A tyrosine that both helices of the starting binder touch marks this site on eukaryotic translation elongation factor 1 epsilon-1, isoform X2, from Canis lupus. The binder is a 63-residue miniprotein. All structures here are computed, and so is every verdict on whether a mutation helps, harms or leaves binding alone; nothing is measured.

The target sequence, which may be one domain of the protein: MGGEPCCPGPAPASSSCRKMAAAAELTLLEKSLGLSKGNKYSAQGERQIPVLQTNNGPSLTGLTTIAAHLVKQANKEYLLGSTAEEKAIVQQWLEYRVTRVDGHSNKDDIRTLLKDLNSYLEDKVYLTGYNFTLADILLYYGLHRFILSSS

The starting binder: GKKSELLSLLIEIFARQFAKAIKRLAKSGNSKEKEKIKKKLIELAEFFKFIFKEILKEEEKKN

That tyrosine is the target's Y140. The binder's first helix runs past it along a largely hydrophobic surface that includes L114 and I147, while the second reaches the target's Y78 and the loop residues Y126, N131 and F132. Each variant carries one mutation in the binder and is compared with the parent sequence, meaning the best design up to that point.

What happens with L10N, in the binder's first helix? The predicted effect is negative. The leucine nestles among the target's L114, Y140, L143, H144 and I147, whereas the asparagine variant cannot be placed reliably on the target, so its contacts are unknown. A shorter, polar side chain probably fills this greasy pocket poorly, and burying an amide is costly unless it finds hydrogen-bond partners.

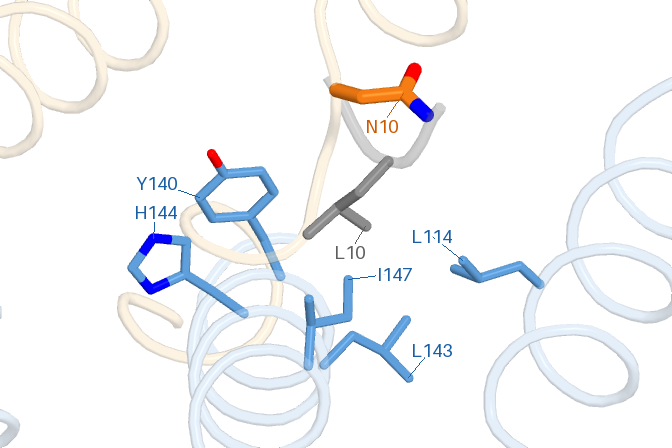
L10N, laid onto the parent's pose, with the old side chain gray, the new one orange and the target's L114, Y140, L143, H144 and I147 blue. Dashes in these pictures mark polar contacts in a single prediction; the text follows the consensus of the predictions, so the two can differ.

How does L10M fare in the same pocket? Predicted binding is reduced, and again no trustworthy arrangement of the complex emerges. Methionine is hydrophobic, but longer and more flexible than leucine. Taken together, the two substitutions suggest that the pocket beside the target's L143 and I147 depends on leucine's branched shape as well as its nonpolar character.

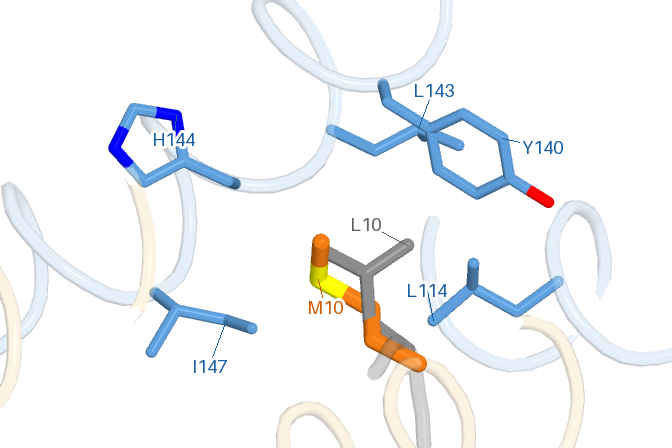
L10M with the target's L114, Y140, L143, H144 and I147.

What does E43I do in the second helix? The modelled interaction gets weaker. The glutamate lies against the target's Y78 and forms a hydrogen bond with it; with isoleucine, the binder's position becomes uncertain. An isoleucine side chain cannot hydrogen-bond, so losing this polar link is a plausible cause.

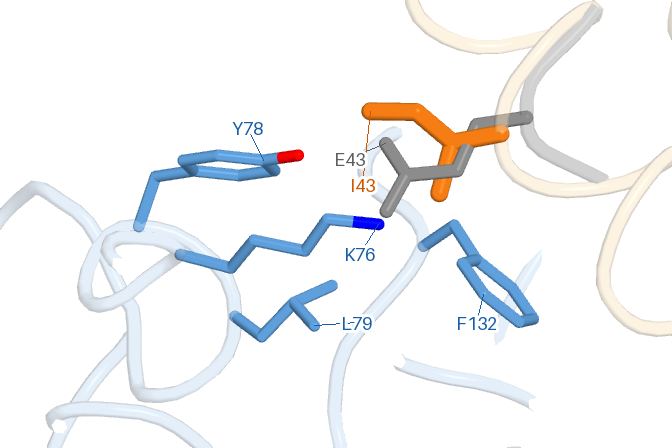
E43I, laid onto the parent's pose, with the target's K76, Y78, L79 and F132.

What comes of F50W, further along that helix? Predicted binding is essentially unchanged. Phenylalanine rests against the target's L28, K31 and S32, and tryptophan keeps L28 and K31 but leaves S32. The binder's I51 also loses touch with the target's Y141. There seems to be room for the larger ring but no reward for it, and the starting design remains the parent sequence.

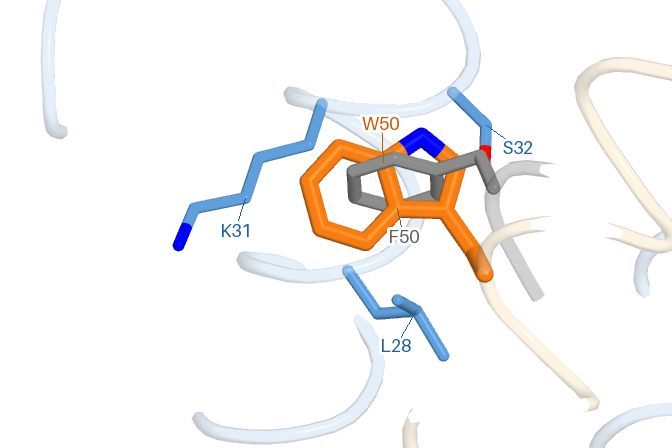
F50W with the target's L28, K31 and S32.

How does the complex respond to L6V, near the start of the first helix? The mutation has a negative predicted effect. Leucine reaches the target's I110, R111 and I147, while the valine variant has no dependable pose from which to read contacts. Valine may be too short to span this patch, and its branching next to the backbone also suits a helix less well.

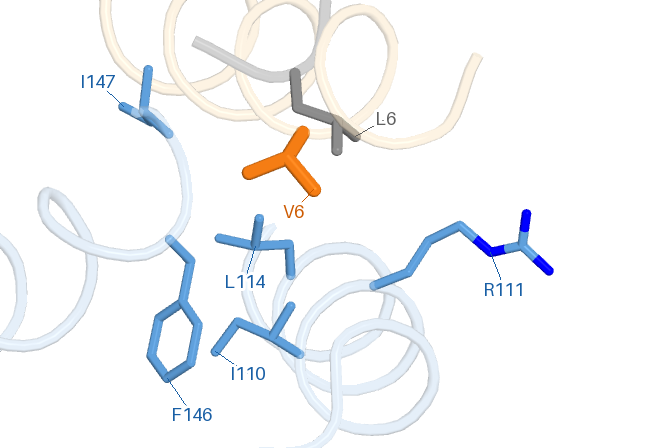
L6V with the target's I110, R111, L114, F146 and I147.

What is the result of K40Q, where the second helix faces the target's loop residues? Predicted binding is greatly improved. Lysine hydrogen-bonds to the target's N131, and glutamine keeps that bond while also settling against F132. In the first helix, the binder's L6 gains contact with the target's L114, and Q17 now touches and hydrogen-bonds to Y140. The benefit may therefore reflect a better seating of the whole binder, although the contacts do not establish a cause. K40Q enters the parent sequence.

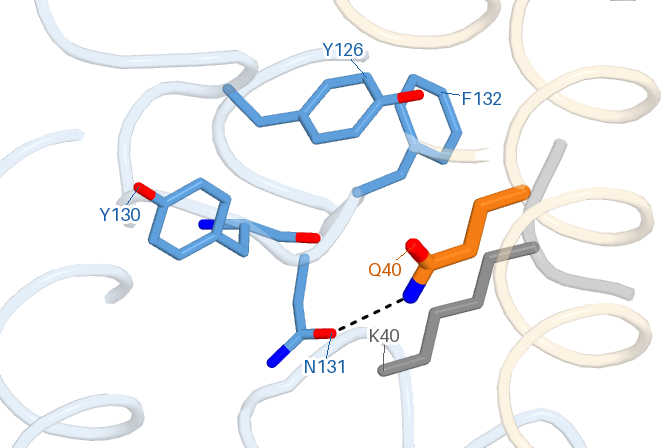
K40Q with the target's Y126, Y130, N131 and F132.

And Q40D, at the same position? The modelled interaction is about as strong as before. Aspartate gives up the hydrogen bond to the target's N131 but forms one with the backbone of F132, and it lies against Y126 and F132. Elsewhere, the binder's K39 meets the target's Y78, while L10 loses L143 and R24 loses its bond to the backbone of Y130. The loop appears to accept different polar partners, and glutamine stays.

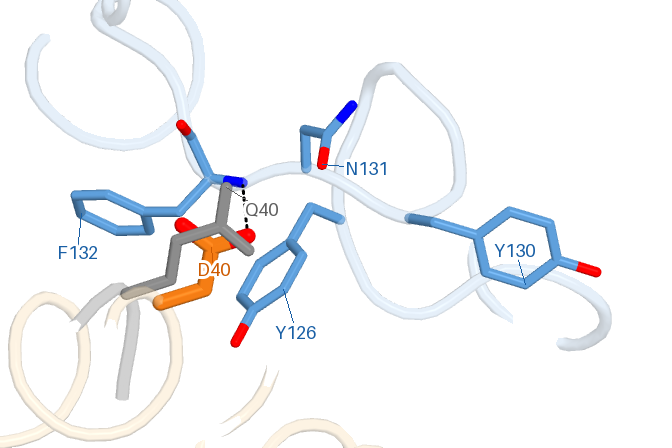
Q40D with the target's Y126, Y130, N131 and F132.

What does F14L change in the first helix? It makes no real difference to predicted binding. Leucine leans on the target's Y140 just as phenylalanine does, so this contact seems not to require an aromatic ring. The binder's F50 picks up the target's H144, but L10 loses L143 and K2 comes close to the like-charged R111. The mutation is not kept.

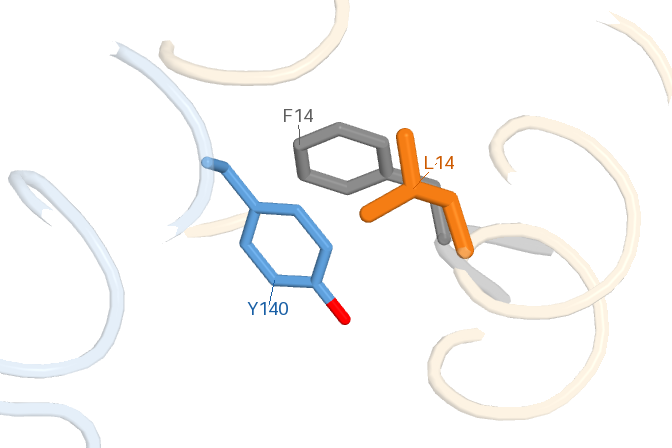
F14L with the target's Y140.

How does F14M compare? The predicted effect is positive. Methionine also has the target's Y140 as its partner, while the binder's F48 gains contact with that ring and Q17 adds a hydrogen bond to the target's D136. A slender, flexible side chain may let neighbors settle around the tyrosine in a way that phenylalanine and branched leucine do not. F14M joins K40Q in the parent sequence.

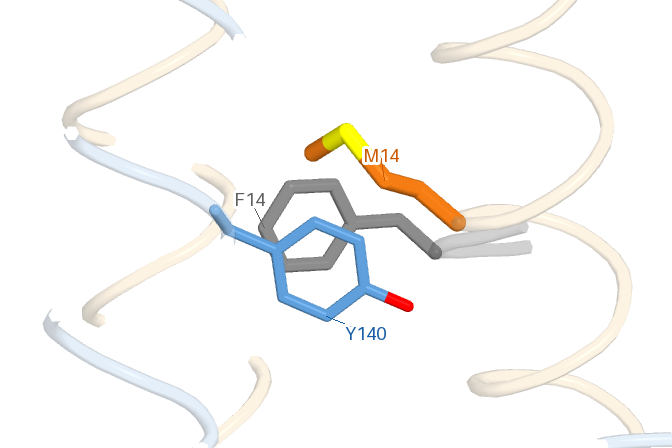
F14M with the target's Y140.

What follows from R16K, two residues along? Predicted binding holds steady. In this parent, the arginine only grazes the target's N118, and lysine does the same with the same positive charge. A hydrogen bond from the binder's K39 to the target's Y78 disappears without evident cost. Arginine is retained.

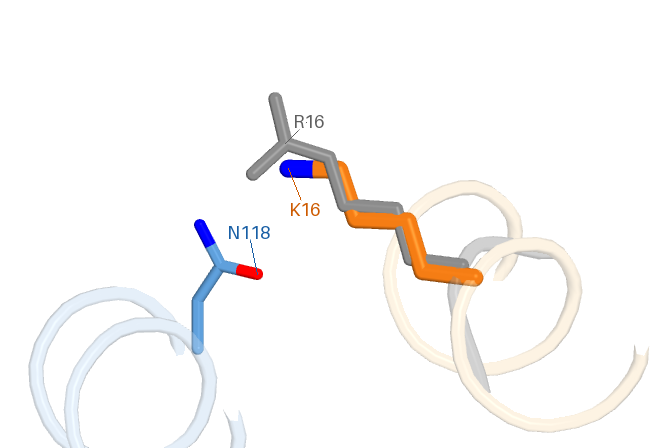
R16K with the target's N118.

What is the effect of L7I? The predicted effect is neutral. Leucine touches the target's I147 and L148, but isoleucine reaches only L148. The binder's L6 and L10 both lose the target's L114, and E54 loses a salt bridge to R145. These losses would suggest a penalty, so the contacts do not explain the level result. The parent sequence keeps leucine.

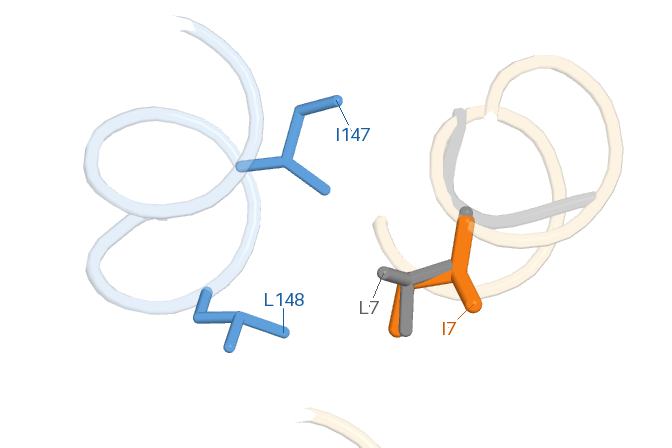
L7I with the target's I147 and L148.

How does F47L turn out, in the second helix? The modelled interaction gets stronger. Phenylalanine sits against the target's I137, Y140 and Y141, and leucine holds on to these while adding F132. A compact aliphatic side chain perhaps fits among the aromatic rings more easily than another ring does. The binder's F50 gains the target's H144, though the first helix gives up the L10 contact with L114, the I13 contact with Y140 and the Q17 bond to D136. F47L is carried forward.

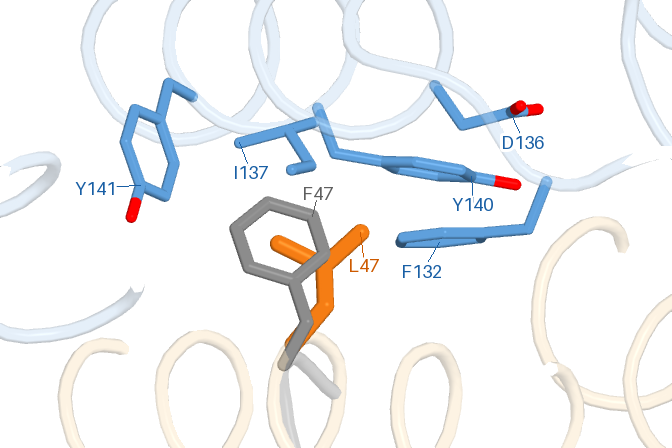
F47L with the target's F132, D136, I137, Y140 and Y141.

What does Q40K, a return to the starting residue, do in this parent? Predicted binding is about the same. Like glutamine, lysine touches the target's Y126 and N131 and hydrogen-bonds to N131. It loses F132 but adds a hydrogen bond to Y126 through the backbone, while the binder's K36 loses its bond to N131. The large earlier gain from K40Q thus seems to depend on the surrounding sequence, and cannot be put down simply to removing a positive charge. Glutamine remains.

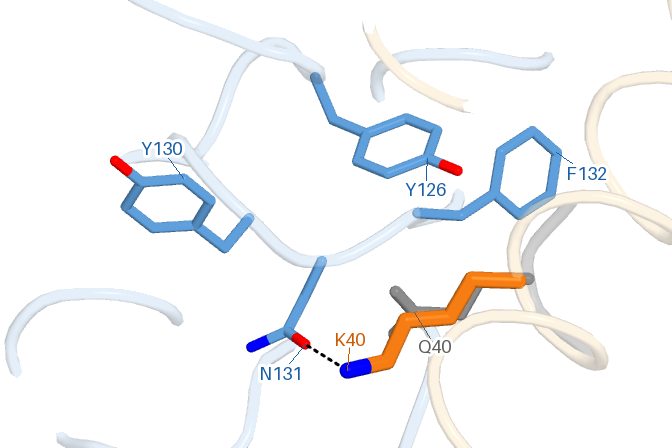
Q40K with the target's Y126, Y130, N131 and F132.

What happens with L47Y? Predicted binding is reduced. Tyrosine keeps the target's F132 and I137 but trades Y140 and Y141 for L29 and S32. The first-helix contacts lost with F47L return, yet the binder's K39 leaves the target's Y78 and F50 leaves H144. Since leucine outperforms both phenylalanine and tyrosine, the likely lesson is that this pocket prefers less bulk. Leucine stays.

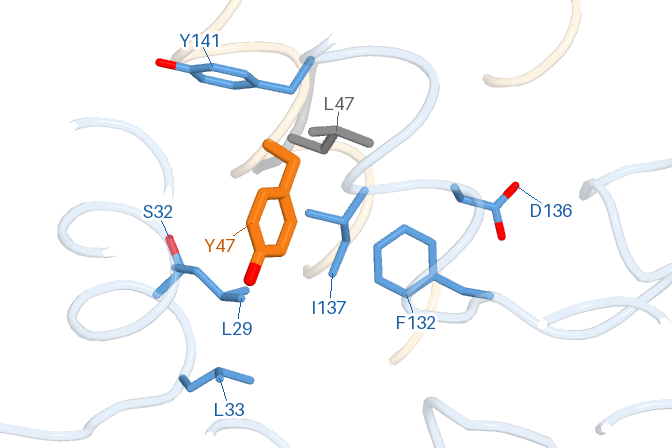
L47Y with the target's L29, S32, F132, I137 and Y141.

How does R16Q affect the first helix's hold on the target? The modelled interaction is neither stronger nor weaker. In the current parent, arginine hydrogen-bonds to the target's N118, whereas the shorter, neutral glutamine merely brushes it. The binder's E5 gains a contact with the target's R111. Neither the bond nor the charge at position 16 appears essential, and the parent sequence stands.

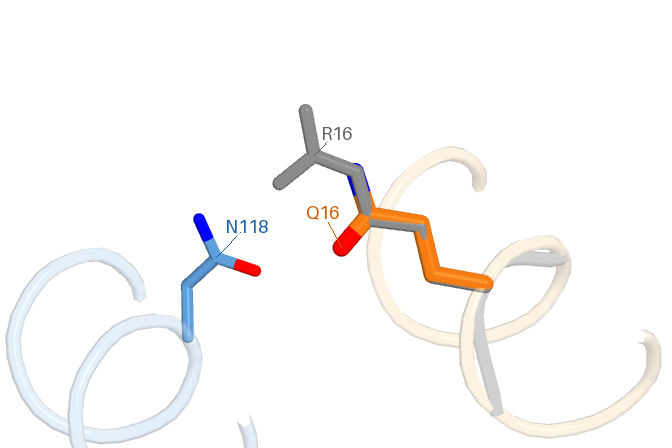
R16Q with the target's N118.

What does I51V bring to the second helix? Predicted binding is unchanged. Isoleucine touches the target's Y140 and H144, and valine, a carbon smaller, touches only H144. With the binder's other contacts to Y140 intact, this one may be dispensable. The mutation is not adopted.

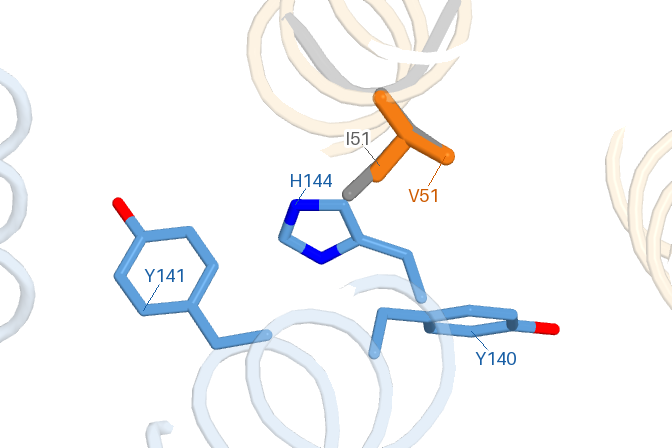
I51V with the target's Y140, Y141 and H144.

What comes of K2E, a charge reversal at the binder's amino end? There is no appreciable predicted effect. Lysine forms a salt bridge with the target's D108 but sits near the positive R111; glutamate bridges to R111 but sits near the negative D108. Both touch K107, and in the variant the binder's E5 gains a contact with R111. Either charge meets an attraction and a repulsion, which probably explains the tie. Lysine is kept.

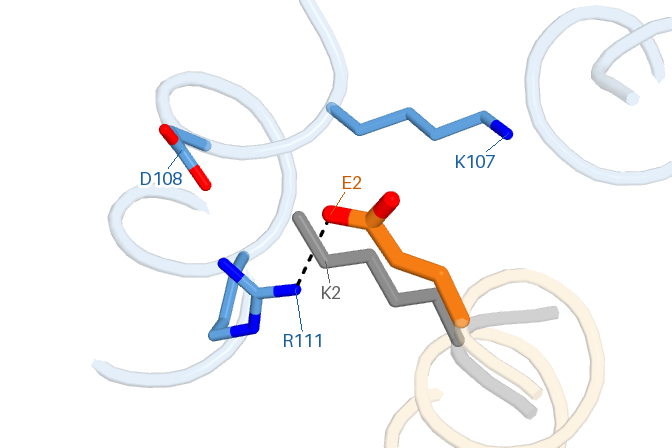
K2E with the target's K107, D108 and R111.

How does R16K behave now that the parent sequence includes F47L? Predicted binding again stays level. This time the mutation costs a hydrogen bond to the target's N118, which lysine scarcely reaches. As with glutamine, the result suggests that this bond contributes little, and arginine remains.

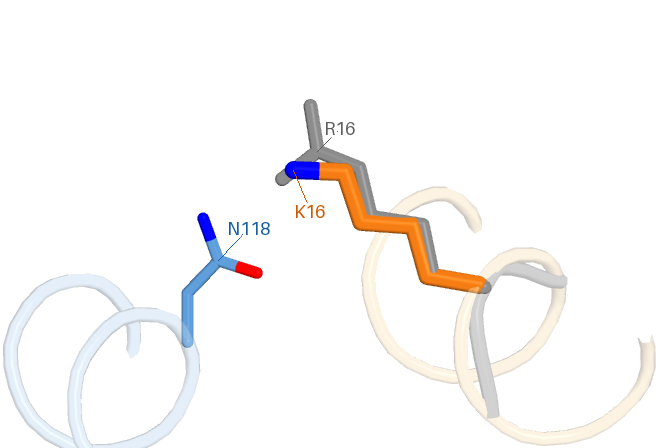
R16K with the target's N118.

The best design overall carries F14M, K40Q and F47L. Its predicted binding is much improved over the start, and its interface is modelled with confidence.

The final sequence: GKKSELLSLLIEIMARQFAKAIKRLAKSGNSKEKEKIKKQLIELAELFKFIFKEILKEEEKKN

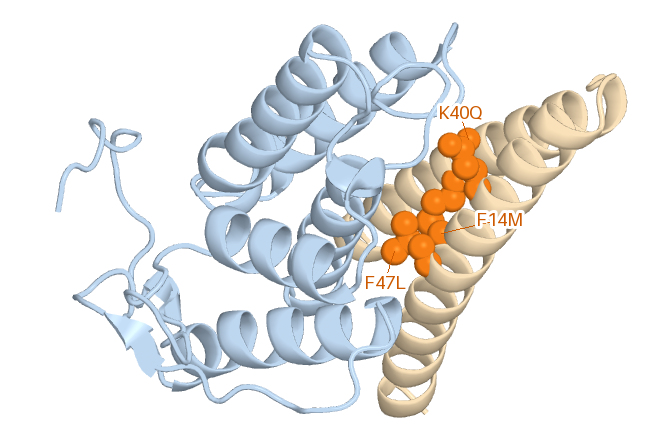
The whole final complex, with the target pale blue, the binder pale orange and the side chains that differ from the start as orange spheres.

What, then, does this target want from a binder? The predictions favor leucines at binder positions 6 and 10, set into the hydrophobic surface formed by the target's I110, L114, L143 and I147. Around the target's Y140 they favor nonpolar side chains without rings at two positions: methionine at 14, and leucine at 47, where it also reaches F132, I137 and Y141. They favor glutamate at 43, hydrogen-bonded to the target's Y78, and a polar residue at 40, facing N131 and F132. Glutamine brings the large gain there, though aspartate and lysine each match it in the parents where they are tried.

Binder positions 2, 7, 16, 50 and 51 tolerate the substitutions tested without gaining from them, and at position 2 the target's mixed charges favor neither sign. What the predictions argue against is shortening L6 to valine, replacing L10 with a polar residue or even with methionine, exchanging E43 for isoleucine, and putting an aromatic ring at position 47.